Interviewer: How can a nanobody grip a surface that mixes acidic side chains, hydrophobic patches and the backbone of a strand? That is the problem posed by this site on a bacterial YCII-related domain-containing protein.

The target is: MPFMVLAYDGKDAEAPVRRQGARPAHFARVAPEAESGRLLIGGPLTDADGRMIGSMMVLDLPDEAAVHAWLADDPYVRQEVWKDISILPFQVAPLKYRPLSTG

The starting nanobody, numbered sequentially, is: EVQLVESGGGLVQAGGSLRLSCAASGFTFSLDAMTWYRQAPGKEREWVAAISSSGDTNYADSVKGRFTISRDNSKNTVYLQMNSLKPEDTAVYYCNVFLYKEKHKFRLYWGQGTQVTVSS

Backbone model:
Amino acid sequence: MPFMVLAYDGKDAEAPVRRQGARPAHFARVAPEAESGRLLIGGPLTDADGRMIGSMMVLDLPDEAAVHAWLADDPYVRQEVWKDISILPFQVAPLKYRPLSTG
Amino acid sequence: EVQLVESGGGLVQAGGSLRLSCAASGFTFSLDAMTWYRQAPGKEREWVAAISSSGDTNYADSVKGRFTISRDNSKNTVYLQMNSLKPEDTAVYYCNVFLYKEKHKFRLYWGQGTQVTVSS
Repeated sequence: MPFMVLAYDGKDAEAPVRRQGARPAHFARVAPEAESGRLLIGGPLTDADGRMIGSMMVLDLPDEAAVHAWLADDPYVRQEVWKDISILPFQVAPLKYRPLSTG
Repeated sequence: EVQLVESGGGLVQAGGSLRLSCAASGFTFSLDAMTWYRQAPGKEREWVAAISSSGDTNYADSVKGRFTISRDNSKNTVYLQMNSLKPEDTAVYYCNVFLYKEKHKFRLYWGQGTQVTVSS
């Protein structure tokens, strides 16, 4: 079942440095999760100046406990990037979504 | 004022055992997932074991069968029983908790770590 996850970074001055340092490992981890379908969509949240302040993702996992386990092994948790996390059951509206362009 | 304090680390010979504790304070009784991580010198922090609020456990392959995670909710404490220790288990061990703030919202907290050293 889908879960929507909002994961906000720490608010300390070092938080952007921690995200930048962990980002290659995070991307390497989530790429196969997108291929498998466990990660349906995801990306950084940005403020008005384009600075990354968190992440949003939709995970297709059996239950909330599986979401916690999935998050616990993410480089952004292991390296203290994400500090505040919301996990909500999510339902995909049955629409014909256009694929997003990949840069 | 949430605080996590790890204890129980130390020096032990290969094949030995240690029991780590992580006591959480400064909050209400709404701890969710509690997790142990470790970080060896020169390596990235890695996940070791987790226990859910319902008591379901999960382990990294490298520690399965040797480590046991448990929790005592009356003491807000998570434990890691480490048996058959190997030199490769040498690391600083960190406790992490998902603290339930309100419906569907969690804040992550980390302890300062406890050193485990396994000599051959």

Designer: It has to suit a helical stretch, from target E64 to Q79, and the neighbouring strand, K83 to P89. Every structure and outcome here comes from prediction, with nothing measured in an assay. Each step is compared with the reference, the best design so far.

Interviewer: What does D32→L/F98→Y do to the nanobody?

Designer: Computed binding drops steeply, and no reliable pose remains. In the reference, D32 in CDR1 hydrogen-bonds to target H68, while F98 in CDR3 rests against target H68 and I85. Leucine cannot make that bond and tyrosine adds a hydroxyl to a packed ring, but their effects cannot be separated.

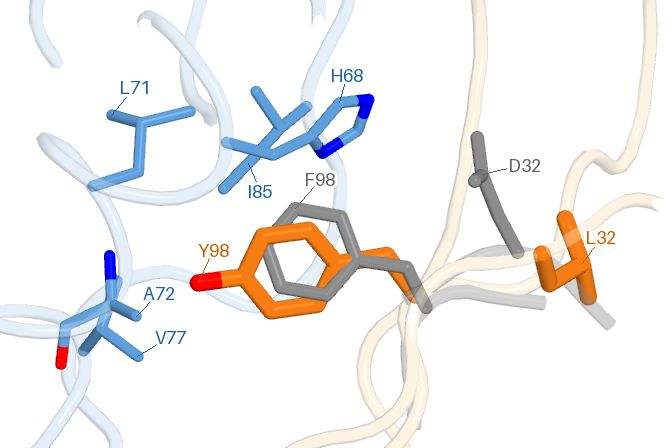
F98→Y and D32→L near target H68, L71, A72, V77 and I85, with old side chains gray, new ones orange and target residues blue. Only one of the repeated predictions is pictured each time, with dashes for its possible hydrogen bonds; the description keeps to bonds found in a majority of the models.

Interviewer: And H104→Y/K105→Y/L108→E, all in CDR3?

Designer: The predicted effect is strongly negative, leaving the placement uncertain. Binder H104 and L108 normally pair their backbones with target I87 and K83, while K105 only grazes the strand. L108 also contacts target V77 and I85, hydrophobic surroundings that may suit glutamate poorly.

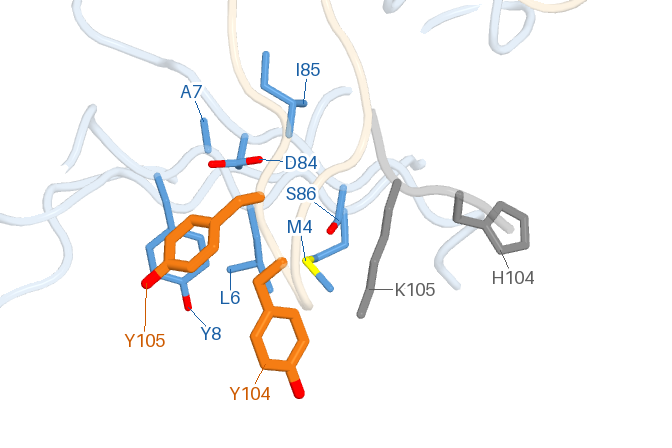
H104→Y and K105→Y, overlaid on the reference pose, near target D84, I85 and S86.

Interviewer: What about K105→G/R107→Y in the same loop?

Designer: Computed binding goes far down, with no dependable pose. Tyrosine cannot replace the salt bridge from binder R107 to target D84, and glycine may loosen the loop. Either could contribute.

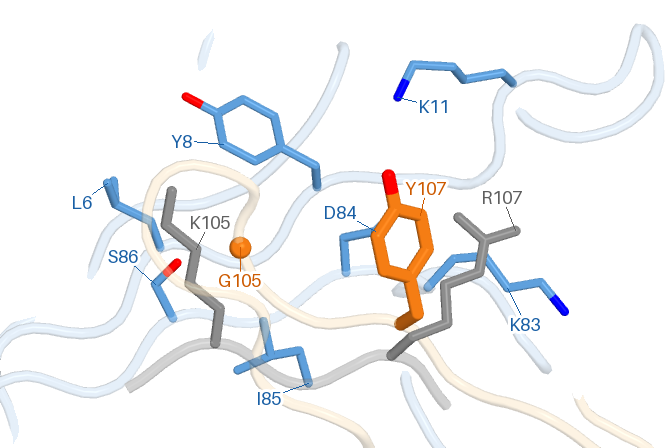
R107→Y and K105→G, overlaid on the reference pose, near target K83, D84, I85 and S86.

Interviewer: How does L108→F fare alone?

Designer: It has a large negative predicted effect, and the complex is no longer placed with confidence. Phenylalanine is still hydrophobic, so I infer a problem of shape: its ring may not fit where leucine meets target V77 and I85.

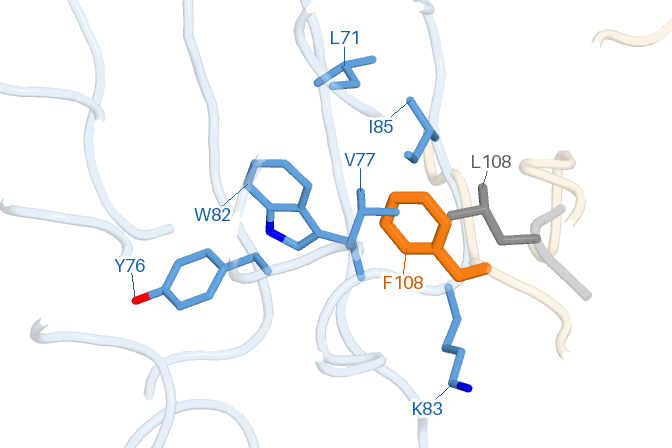
L108→F, overlaid on the reference pose, near target L71, V77, W82 and I85.

Interviewer: Take D32→A/R107→W/L108→H.

Designer: Computed binding falls sharply, without a trustworthy pose. These substitutions remove the side chains that hydrogen-bond to target H68 and salt-bridge to D84, and put a polar ring at binder position 108. No single cause can be picked out.

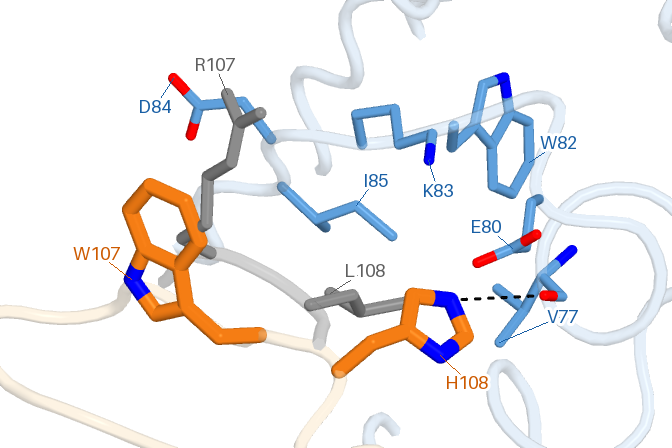
L108→H and R107→W near target V77, E80, W82, K83, D84 and I85.

Interviewer: What comes of D32→T/H104→I/R107→H?

Designer: A strongly negative predicted effect, and no settled pose. Binder H104 lies against target L88 in the reference, and isoleucine changes that shape. At 107, histidine is shorter than arginine and mostly neutral, probably a poor partner for target D84. Threonine's share is unknown.

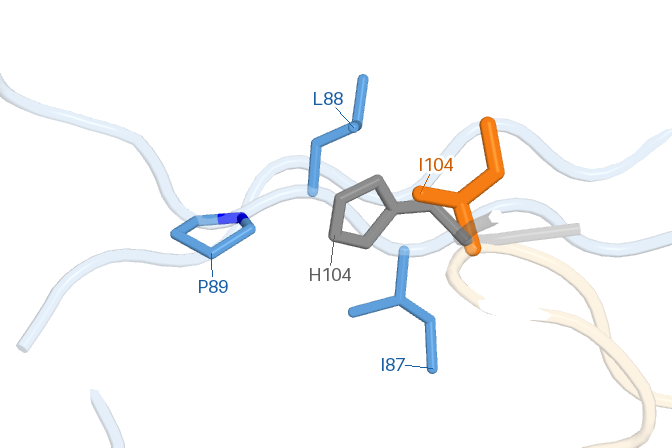
H104→I near target I87, L88 and P89.

Interviewer: And K101→Y/H104→D/F106→L, within CDR3?

Designer: Down goes computed binding, by a wide margin, and the pose becomes unreliable. Binder K101 supplies a second salt bridge to target D84, and F106 lies against target H68 and I87. Trading a positive charge for a negative one while shrinking that ring may be too disruptive.

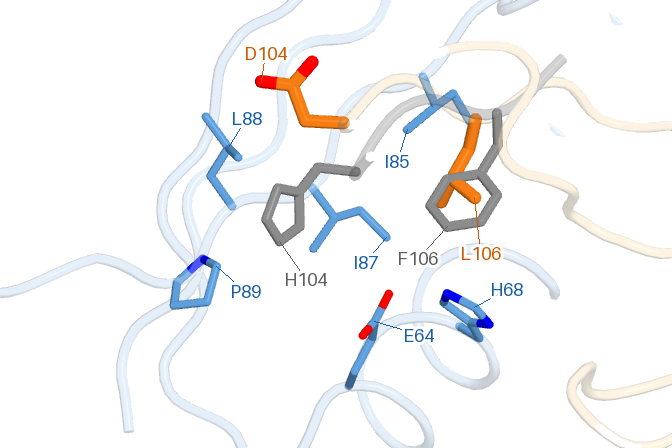
F106→L and H104→D near target E64, H68, I85, I87 and L88.

Interviewer: What happens with D32→N/L99→P/F106→Y?

Designer: The predicted effect is heavily negative, again with uncertain placement. Binder L99 has no stable target contact, but proline could distort CDR3. Tyrosine adds a hydroxyl where F106 meets target H68 and I87, and asparagine alters another partner of H68. These remain possibilities.

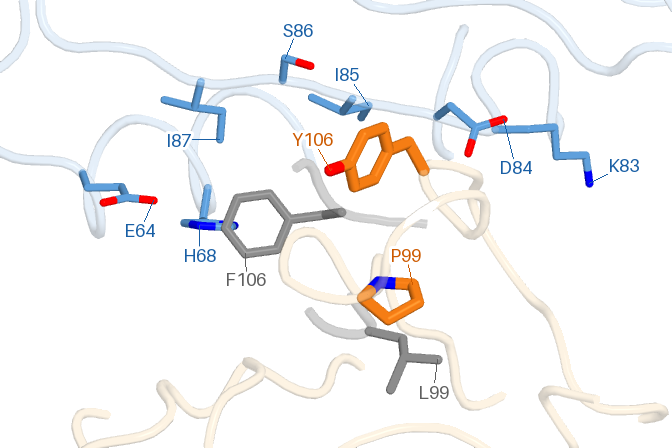
F106→Y and L99→P, overlaid on the reference pose, near target E64, H68, I85 and I87.

Interviewer: How about D32→K/H104→S/L108→I?

Designer: Computed binding goes down a long way, though a pose survives. Binder K32 makes no steady contact, so the bond to target H68 disappears. S104 keeps its hydrogen bonds to target I87 but loses the packing on L88, while I108 retains leucine's contacts. Binder F98 also shifts from target H68 and I85 to A72 and V77. The lost contacts at 32 and 104 are plausible causes.

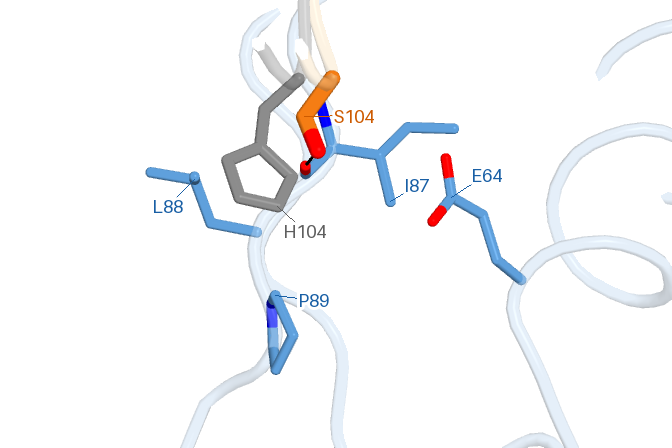
H104→S near target E64, I87, L88 and P89.

Interviewer: What does F106→R/R107→I/L108→V give?

Designer: A large fall in computed binding, and no credible pose. Three consecutive residues along the target strand change. A charge replaces the ring against target I87, the partner of D84 becomes neutral, and valine offers less reach toward V77 and I85.

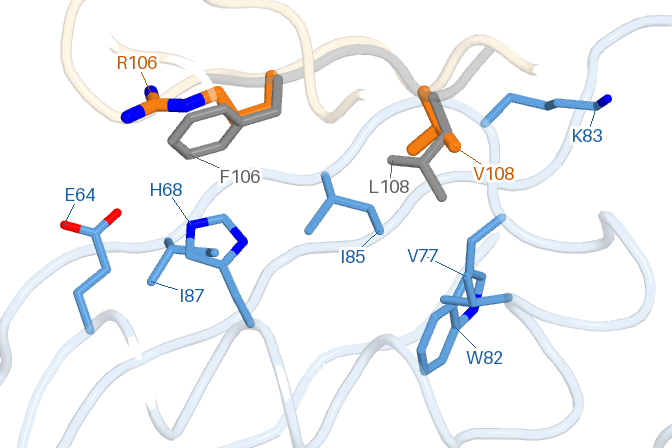
F106→R and L108→V near target H68, V77, I85 and I87.

Interviewer: And F98→Y/K101→R/L108→Y?

Designer: The predicted effect is sharply negative, with the pose unresolved. Arginine preserves the charge of binder K101 near target D84, so I suspect the tyrosines. Both replace residues touching target I85, and a ring at 108 already fares poorly on its own.

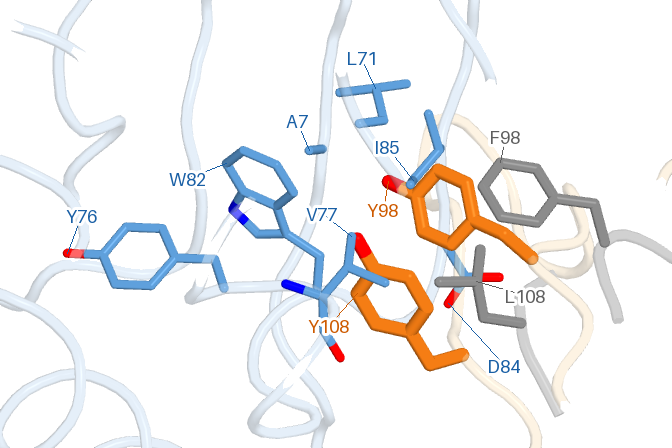
L108→Y and F98→Y, overlaid on the reference pose, near target L71, V77, W82 and I85.

Interviewer: What about A33→L/L108→I?

Designer: Computed binding goes up, and this becomes the reference. In CDR1, A33 only brushes target H68, whereas leucine reaches far enough to pack against it. I108 keeps target V77, I85 and the backbone bond to K83. Binder F98 exchanges target I85 for A72, and F106 picks up I85. Fuller packing on H68 may explain the gain, though neither substitution is isolated.

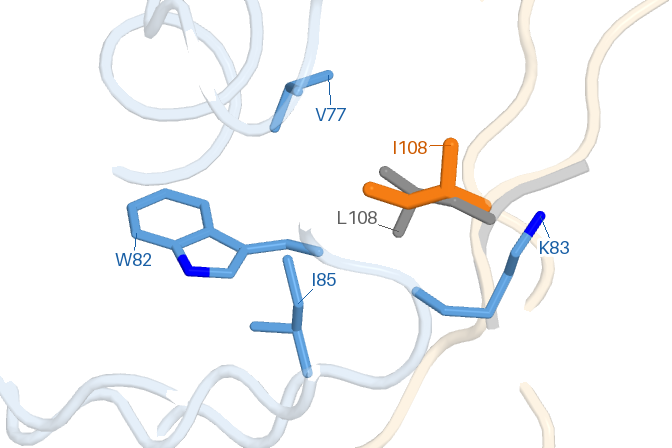
L108→I near target V77, W82, K83 and I85.

Interviewer: From there, what does K105→T/R107→G do?

Designer: Its predicted effect is negative. Binder T105 hydrogen-bonds to target S86, where lysine simply packs, but G107 gives up arginine's packing on target K83 and D84 and its salt bridge. Binder H104 also loses one bond to target I87. A salt bridge from binder K101 to D84 appears, apparently without making up the difference.

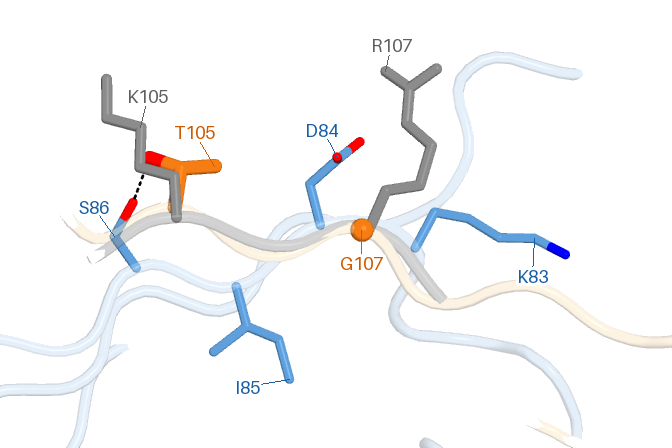
R107→G and K105→T near target K83, D84, I85 and S86.

Interviewer: And I108→K by itself?

Designer: Computed binding plunges, and no convincing pose is left. Lysine brings a charge to where isoleucine sits against target V77 and I85, and shielding that charge from water is probably costly.

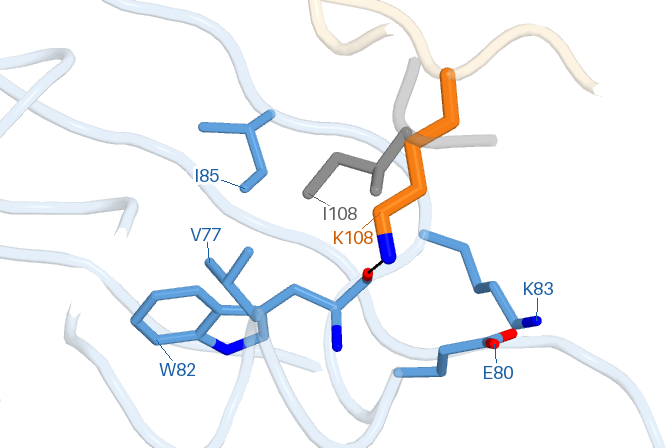
I108→K near target V77, E80, W82, K83 and I85.

Interviewer: How does R107→Y fare alone?

Designer: The predicted effect is strongly negative. Tyrosine still lies against target D84, but the salt bridge and the packing on K83 are gone. That suggests touching D84 is insufficient, and arginine's charge and reach matter.

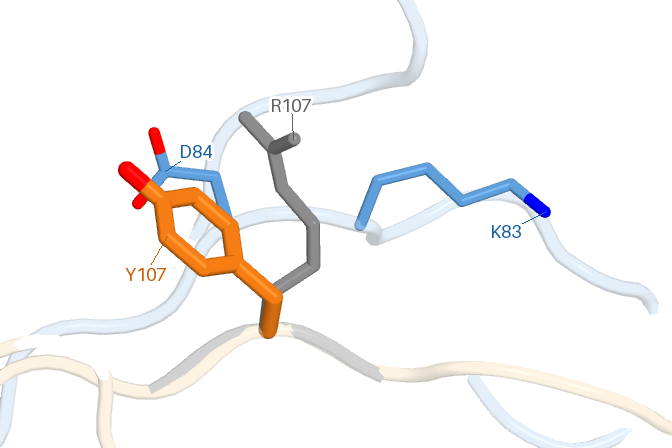
R107→Y near target K83 and D84.

Interviewer: What does Y100→R do in CDR3?

Designer: It raises computed binding and is carried forward. Tyrosine hardly meets target E64 and H68, while arginine forms a salt bridge with E64, the likely source of the gain. Binder F98 also adds a contact with target L71, and D32 loses its hydrogen bond to H68.

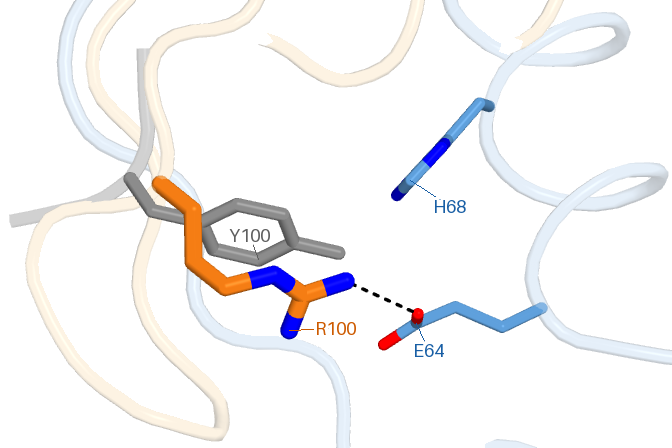
Y100→R near target E64 and H68.

Interviewer: And F29→S/D32→V/K101→L?

Designer: The predicted effect is positive, so the reference takes all three. Binder position 29 in CDR1 has no steady target contact either way. V32 packs on target H68 as aspartate does by now, without bringing a negative charge near E64. K101 no longer holds a stable contact, and leucine only skims target D84. Binder I108 gains another hydrogen bond to target K83, while framework W47 leaves A72. These small shifts don't clearly explain the gain.

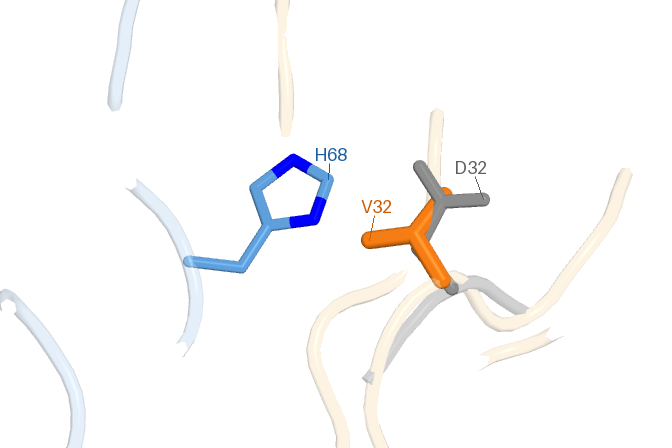
D32→V beside target H68.

Interviewer: Which design comes out best overall?

Designer: The one carrying F29→S/D32→V/A33→L/Y100→R/K101→L/L108→I. Its computed binding is far above that of the start, and its modelled interface is confident.

Its sequence is: EVQLVESGGGLVQAGGSLRLSCAASGFTSSLVLMTWYRQAPGKEREWVAAISSSGDTNYADSVKGRFTISRDNSKNTVYLQMNSLKPEDTAVYYCNVFLRLEKHKFRIYWGQGTQVTVSS

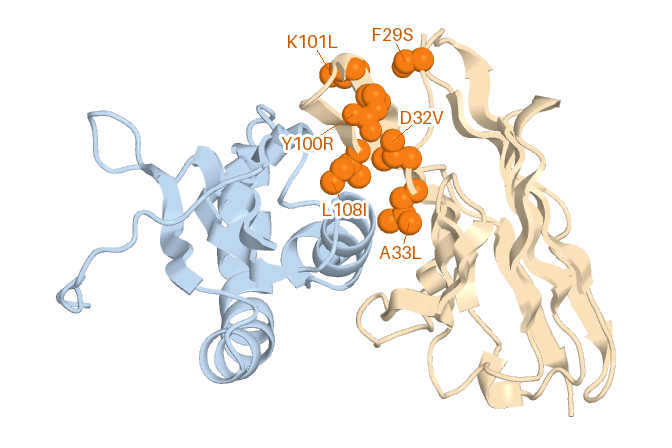
The final complex, with the target pale blue, the binder pale orange and side chains that differ from the start as orange spheres.

Interviewer: So what does this target want from a binder?

Designer: The predictions favor a CDR3 that pairs with the target strand, through backbone bonds from binder 104, 106 and 108 to target I87, I85 and K83. They favor arginines at binder 100 and 107, facing target E64 and D84, and leucine or isoleucine at 108, against V77 and I85.

Around target H68, the best design uses nonpolar side chains: binder V32, L33, F98 and F106. It also keeps H104 against target L88. These choices are less certain, since those positions only change in combination. Framework Y37, R45 and W110 hold the region from target A72 to E80, though no step varies them.

The predictions most clearly disfavor a ring or a charge at binder 108, and the loss of arginine at 107.